User: My target is the ribosomal silencing factor RsfS from Planctomycetales, possibly just one domain of it. My binder is a nanobody.

Target: MVLDTNSPAQPPAPTNPALEARRRESLESACFVAKLCEEFRGRDTVVLDLTAVTPVFDFFVITTCTNPRTMAAIANEARVQMKARGNSVPRAEGEKVSTWLLQDWGDIVAHFMLPEARELYDLEGLWADAKRVDWQSIAGVPAVTSSN

Starting nanobody: QVQLQESGGGTVQPGGSLKLSCSAAPEAEKELVWGGWFRQAPGQEREFVAGILFGMEFHYYADSVKGRFTISRDNAMNAVYLQMNSVKAEDTAVYYCAAKLAMDVYKIFNNAYYWGQGTQVTVSS

Here is the predicted structure of the unmutated complex.
């Protein structure tokens, strides 16, 4: 007779399926933010996977902004679009001189930095043990073909 | 060469408070860009407790200590503090101060954490 073909397909063996689902959603949202950064003229955008480095954050998104006006515009657009995706309003922080803004959704922290701030604070070096995410692949964005 | 000196460890009753301090030696030439605390209980891996980015007032904490611990800094002293309130038995561990320094763009890149020697915190009735 047919054996227990009704045994549930075993999920991949995460010890906490809800956590894994949340991390996947956060990954997709981080890559969405990276895509937004590039669409609004951010440059050299990276997504860092911190999940193996710290339990506090899942992903950093880091982008270079050419001037404070562009920096503010990208940050505002990220806030608006992330809210439309069902994310909470982020805590926003920035220096008085406005060379670096950040938005913190808990799992995801986005850093919008002028070139000077990005070089000085070197968040990529600070978190060098973090894996770099191929965010373009995940966001469904074809790699930018350099025809320059 | 950065040297970190920790102080403030000791024994505290459950529900009590303790303040840990960590300072970089005065001869440190580079500014701290990040300061933090890690802890390691017997038989456990070292785990993150709290961190602060010196370029702005961005503080963050492990979920297990949120609302109970507060990290702070003193720019003039190149110092980082951890105020531990409402401590629990599970907070018993060796606490390590850690730091990262500003990088010189003309030098070979070095991202290693600088670590203190550790200070014991014991929560017991």
């Amino acid at each position: 007779m047919v054996l227990d073909t009704n045994s549930p397909a075993q999920p991949p063996a995460p010890t906490n399926p809800a956590l894994e689902a949340r991390r996947r959603e956060s990954l997709e949202s981080a890559c969405f933010v990276a895509k937004l950064c590039e669409e609004f003229r951010g440059r050299d955008t990276v997504v860092l996977d911190l999940t193996a480095v710290t339990p506090v954050f899942d992903f950093f998104v880091i982008t270079t902004c050419t001037n404070p006006r562009t920096m503010a515009a990208i940050a505002n657009e990220a806030r608006v679009q992330m809210k439309a995706r069902g994310n909470s309003v982020p805590r926003a922080e920035g220096e008085k001189v406005s060379t670096w803004l950040l938005q913190d959704w808990g799992d995801i922290v986005a850093h919008f930095m002028l070139p000077e701030a990005r070089e000085l604070y070197d968040l990529e070096g600070l978190w060098a043990d973090a894996k770099r995410v191929d965010w373009q692949s995940i966001a469904g964005v074809p790699a930018v073909t350099s025809s320059n | 060469q950065v040297q970190l000196q920790e102080s403030g460890g000791g024994t505290v009753q459950p529900g009590g408070s303790l303040k840990l301090s960590c300072s970089a030696a005065p001869e440190a030439e580079k500014e701290l860009v990040w300061g933090g605390w890690f802890r390691q209980a017997p038989g456990q891996e070292r785990e993150f407790v709290a961190g602060i980015l010196f370029g702005m007032e961005f503080h963050y904490y492990a979920d297990s200590v949120k609302g109970r611990f507060t990290i702070s800094r003193d720019n003039a002293m190149n110092a980082v503090y951890l105020q531990m309130n409402s401590v629990k038995a599970e907070d018993t561990a060796v606490y390590y101060c850690a730091a990262k320094l500003a990088m010189d763009v003309y030098k070979i890149f070095n991202n290693a954490y600088y670590w203190g020697q550790g200070t014991q915190v014991t929560v017991s009735s």

What site are we looking at?

Model: A surface of strands, loops and helices that mixes hydrophobic and charged side chains. Every structure and outcome here is computed, not measured. Numbering runs sequentially along each chain, without an antibody scheme. Each round alters the working design, the best so far, beginning with your nanobody, which has no reliable pose on RsfS.

User: Could you tell me whether V105Y in CDR3, where the valine's contacts are unknown, is likely to hurt the interaction?

Model: No, predicted binding stays about the same. There is still no dependable pose, and the swap is dropped.

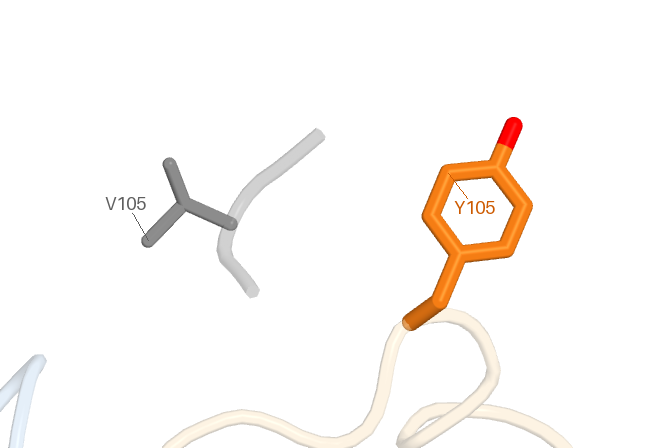
V105Y, with the old binder overlaid on the new pose, shows the old side chain in gray and the new in orange, with no target residue (otherwise blue) close enough to draw. Throughout, dashed lines are the polar contacts of just the one model drawn; the text follows the consensus of the predictions, so the two can differ.

User: F109, also in CDR3, has no known partners either. Is the effect of F109S on affinity positive, negative or null?

Model: Roughly null, as predicted. The pose remains uncertain, so F109 stays.

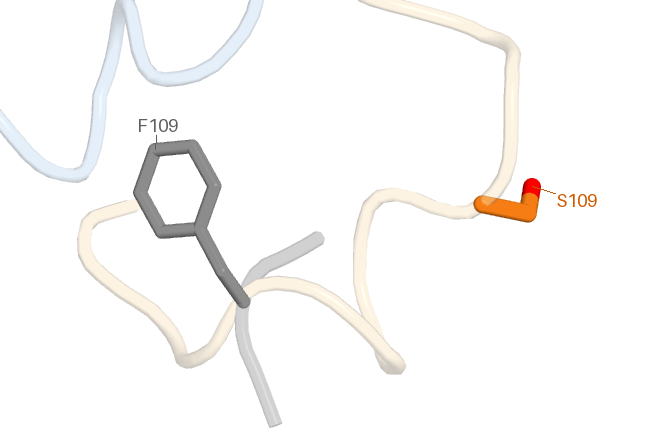
F109S, with the old binder overlaid on the new pose, has no target residue near enough to draw.

User: Should V33F be avoided? This CDR1 valine's contacts are unknown too.

Model: Yes, predicted binding drops. With no trustworthy pose to explain why, V33 remains.

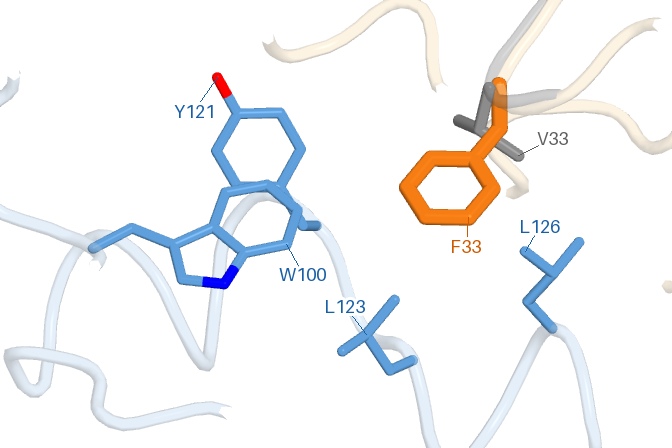
V33F, with the old binder overlaid on the new pose, appears beside target W100, Y121, L123 and L126.

User: Would G55Y+M56F, at CDR2 positions with no established contacts, lose grip on the target?

Model: Yes, its grip is expected to loosen. It has no reliable placement, neither swap can be singled out, and both are discarded.

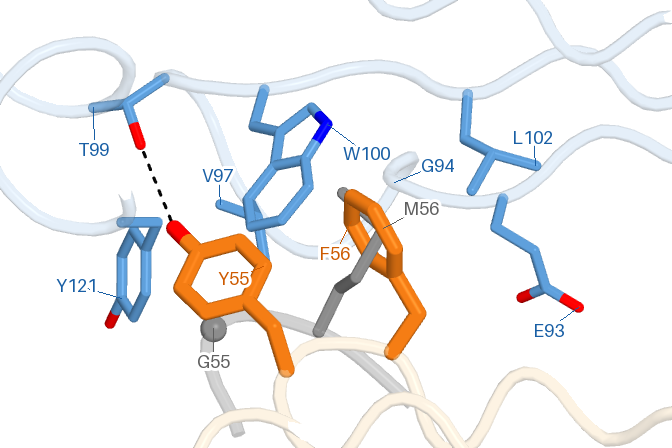
G55Y+M56F is shown with target residues including E93, V97, W100, L102 and Y121.

User: Is M56Y alone, at that same unplaced methionine, likely to hurt?

Model: Yes, it is predicted to. No dependable contacts explain the loss, and the starting nanobody remains the working design.

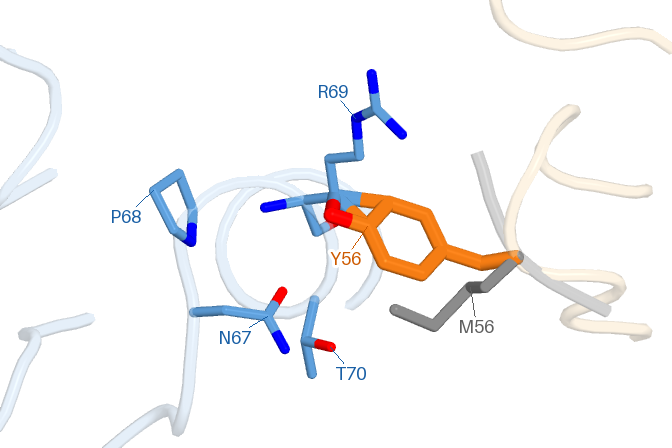
M56Y, with the old binder overlaid on the new pose, appears beside target N67, P68, R69 and T70.

User: Neither F58 in CDR2 nor M103 in CDR3 has known partners. Is F58Y+M103K positive, negative or null for affinity?

Model: Positive, in the prediction, and it becomes the working design. A credible pose appears, with binder Y58 lying against target R91, E93, L102 and D104 and hydrogen-bonding to D104. Binder K103 makes no consistent contact. Tyrosine's added hydroxyl plausibly anchors the ring to the aspartate, though this round doesn't separate the swaps.

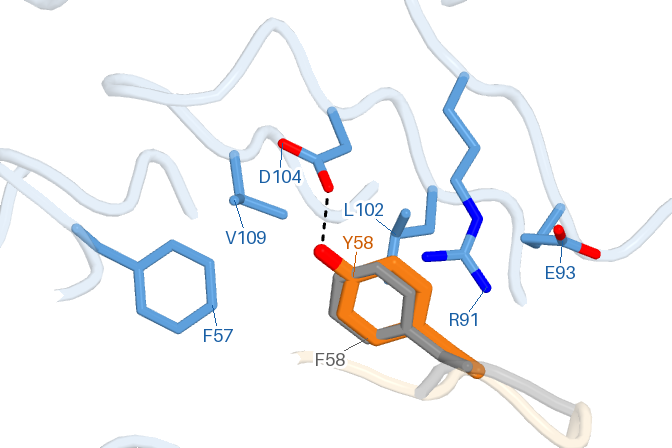
F58Y is shown with target F57, R91, E93, L102, D104 and V109.

User: Should G55W+Y60A+K100H be avoided? In CDR2, G55 grazes target V97, W100 and Y121, and Y60 rests on target V56 and F57. K100 in CDR3 has no stable partner.

Model: Yes, predicted binding drops sharply, so none is kept. The pose becomes unreliable. Tryptophan may crowd the target and alanine may forfeit aromatic packing, but the blame can't be apportioned.

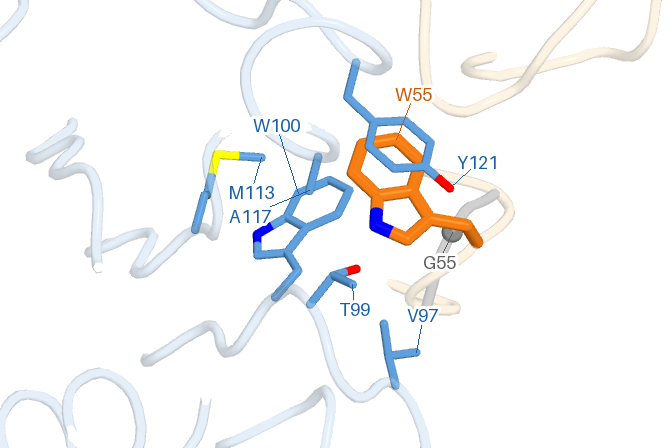
G55W, overlaid on the earlier design's pose, appears with target residues including V97, W100 and Y121.

User: G35 in CDR1 has no lasting target contact. Would the G35V variant lose grip?

Model: Yes, its modelled grip loosens, so G35 stays. Valine finds no regular partner either, yet the pose shifts. The added bulk may disturb the nanobody's own packing, but the contacts don't settle that.

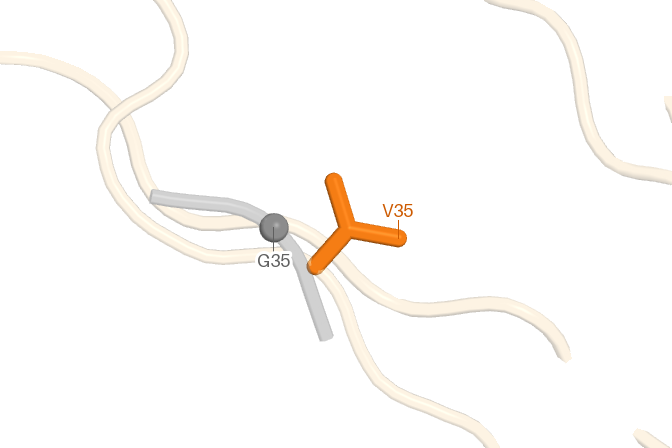
G35V is shown with no target residue within drawing distance.

User: Is W34A+K100Y+A102K likely to hurt? W34 in CDR1 leans on target L126. In CDR3, K100 lacks a stable partner and A102 just brushes target L120.

Model: No, it is actually predicted to help, and all three swaps join the working design. The pose shifts, with binder A34 still against target L126. Binder Y100 lies on target G125 and L126 and hydrogen-bonds to D122 and the L126 backbone. Binder K102 meets target D122, and binder L53 gains contact with target L123.

Tyrosine seems suited to this partly polar, partly greasy patch, lysine may complement the aspartate's charge, and alanine may make room. No single swap can take the credit.

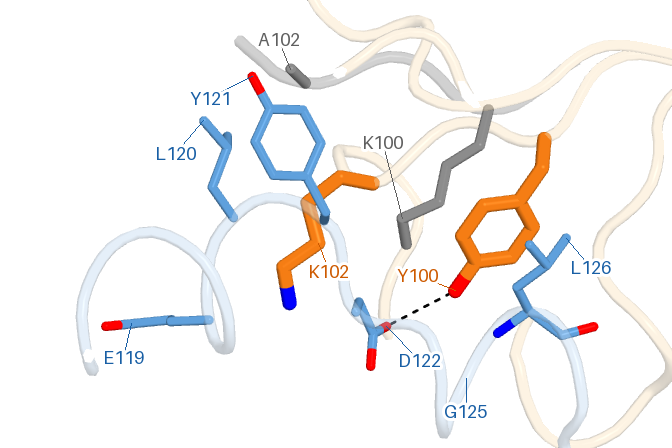
K100Y+A102K is shown with target E119, L120, Y121, D122, G125 and L126.

User: Is G55E+K107Y positive, negative or null? Binder G55 skims target V97, W100 and Y121, while K107 in CDR3 has no persistent contact.

Model: Negative for predicted affinity, so neither is kept. Binder E55 presses on those same residues, and Y107 finds no stable partner. The pose moves, and binder L53 loses target L123. Glutamate may be too bulky or too polar for that hydrophobic spot, though its effect isn't isolated.

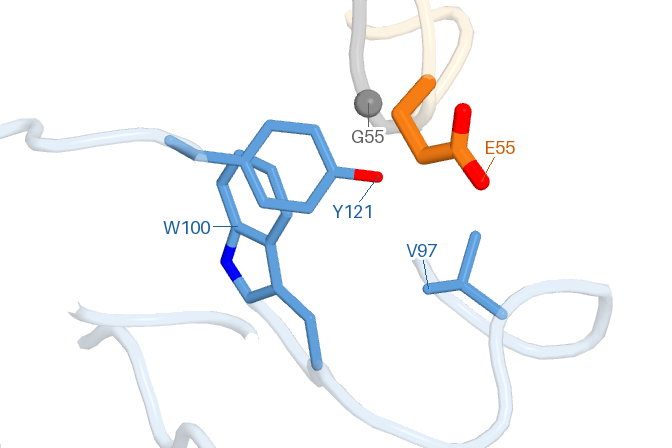
G55E is shown with target V97, W100 and Y121.

User: Should G55I alone be avoided, given the glycine's light touch on that patch?

Model: Yes, computed binding drops, and glycine stays. Isoleucine sits against target V97, W100 and Y121, but the nanobody shifts, parting its A34 from target L126 and its L53 from target L123. Since a hydrophobic side chain also loses, bulk is the likelier problem: filling this spot seems to pry other contacts apart.

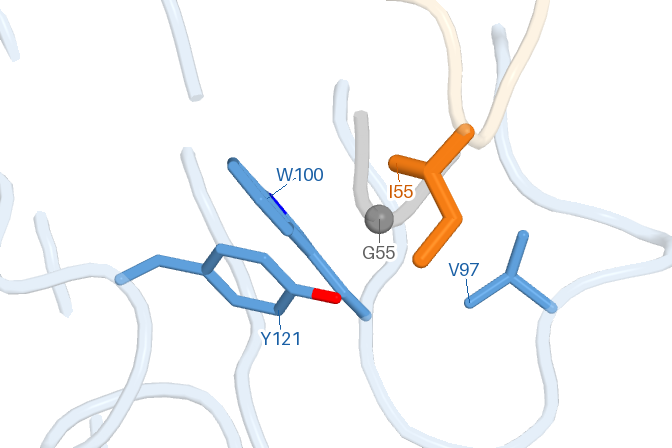
G55I is shown with target V97, W100 and Y121.

User: Would A34K+G55L+Y58Q lose grip? Binder A34 touches target L126, and G55 skims its usual patch. Binder Y58 rests on target F57, R91, L102 and D104, hydrogen-bonding to D104.

Model: Yes, its predicted grip loosens greatly, and the working design stands. No reliable pose remains. Enlarging two small residues and removing an aromatic ring could each contribute.

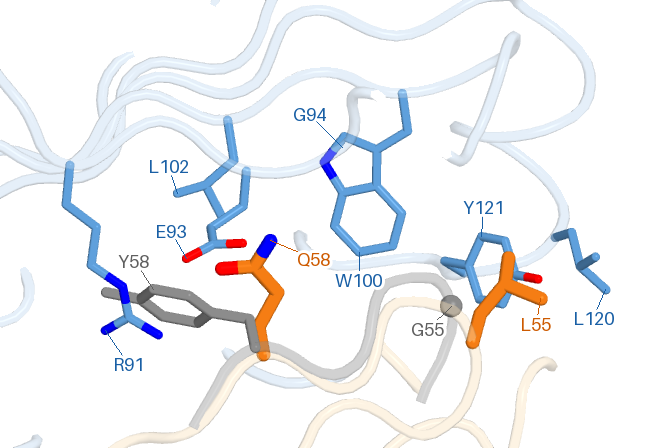
G55L+Y58Q, overlaid on the earlier design's pose, appears with target residues including R91, E93, W100, L102 and Y121.

User: Is G55Y+Y58R+K102N likely to hurt? Binder G55 and Y58 have the contacts just described, and binder K102 lies against target D122.

Model: Yes, it is predicted to hurt badly, and is set aside. The variant can't be placed with confidence. Crowding at binder position 55, arginine near the positive target R91 and the lost lysine are all possible causes.

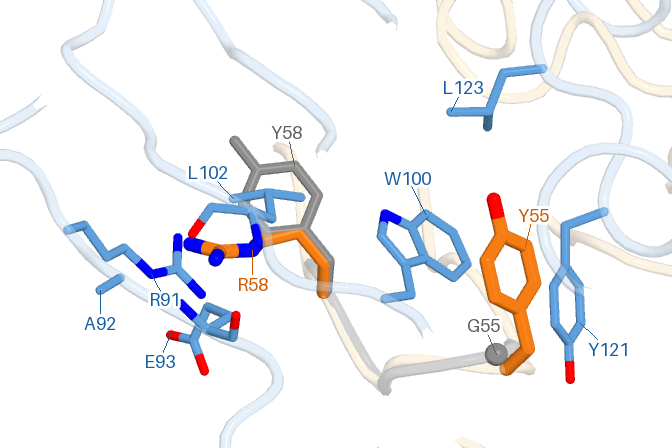
G55Y+Y58R, overlaid on the earlier design's pose, appears with target residues including R91, E93, W100, L102 and Y121.

User: Binder Y100 covers target G125 and L126, with hydrogen bonds to D122 and the L126 backbone. Is Y100W positive, negative or null?

Model: Strongly negative, by prediction, so Y100 stays. This swap alone leaves the pose uncertain. Tryptophan is larger and lacks the hydroxyl, suggesting that the site needs tyrosine's shape and hydrogen bonding beyond mere aromatic character.

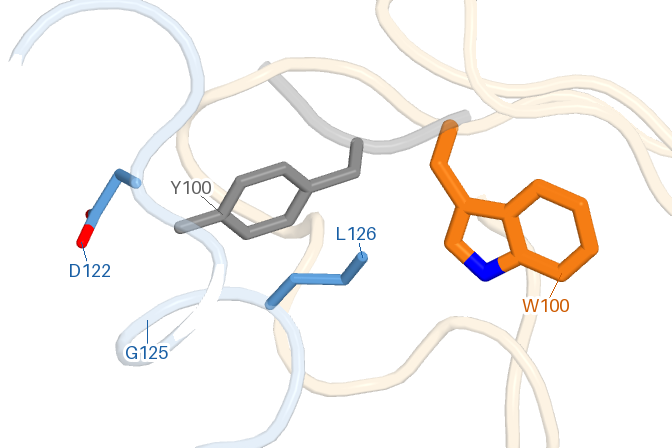
Y100W is shown with target D122, G125 and L126.

User: Should M56V be avoided? Binder M56 now lies against target E93, W100, L101 and L102.

Model: No, it boosts predicted binding and enters the working design. Valine keeps target E93, W100 and L102 while giving up L101, and binder Y113 in CDR3 gains a hydrogen bond to the backbone of target G125. A compact hydrophobic residue may let the nanobody seat better. That fits the earlier losses with aromatics here, although those lacked reliable poses.

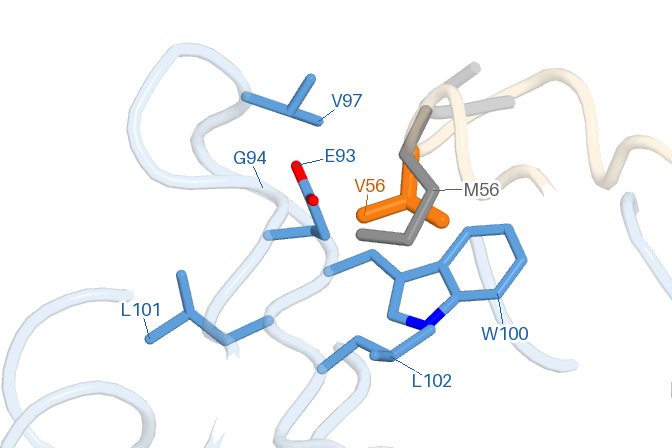
M56V is shown with target E93, G94, V97, W100, L101 and L102.

User: Which design comes out best overall?

Model: The one carrying W34A+M56V+F58Y+K100Y+A102K+M103K. It is predicted to bind far better than the start, with a confidently modelled interface.

Final nanobody: QVQLQESGGGTVQPGGSLKLSCSAAPEAEKELVAGGWFRQAPGQEREFVAGILFGVEYHYYADSVKGRFTISRDNAMNAVYLQMNSVKAEDTAVYYCAAYLKKDVYKIFNNAYYWGQGTQVTVSS

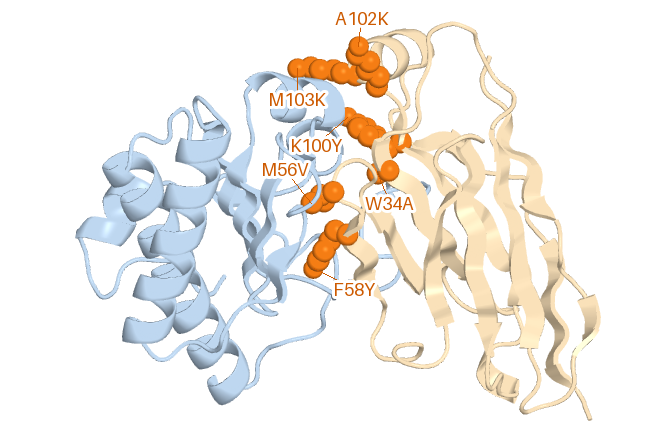
The whole final complex shows the target in pale blue and the binder in pale orange, with side chains that differ from the start as orange spheres.

User: What does this target want from a binder?

Model: The predictions favor holding two patches. Around the target's strands, they favor a compact hydrophobic residue at binder position 56, against target W100 and L102, and tyrosine at 58, hydrogen-bonded to target D104. The backbone of binder H59 bonds to target R91. Binder Y60 covers target V56, F57 and W127, with framework F48 also on target V56.

Along target L120 to L126, they favor tyrosine at binder position 100, which joins binder Y113 in hydrogen-bonding to the target's backbone. Binder V33, A34 and L53 supply hydrophobic contact with target Y121, L126 and L123, respectively. Binder K102 ends up against target L120 and binder K103 against target D122, though neither lysine is tested alone.

The predictions also favor keeping the binder's glycines at 35 and 55. They disfavor tryptophan at 100, phenylalanine at 33, aromatics at 56 and, on evidence from combined swaps only, removing the tyrosines at 58 and 60. Extra packing at one position is best avoided when it displaces contacts elsewhere.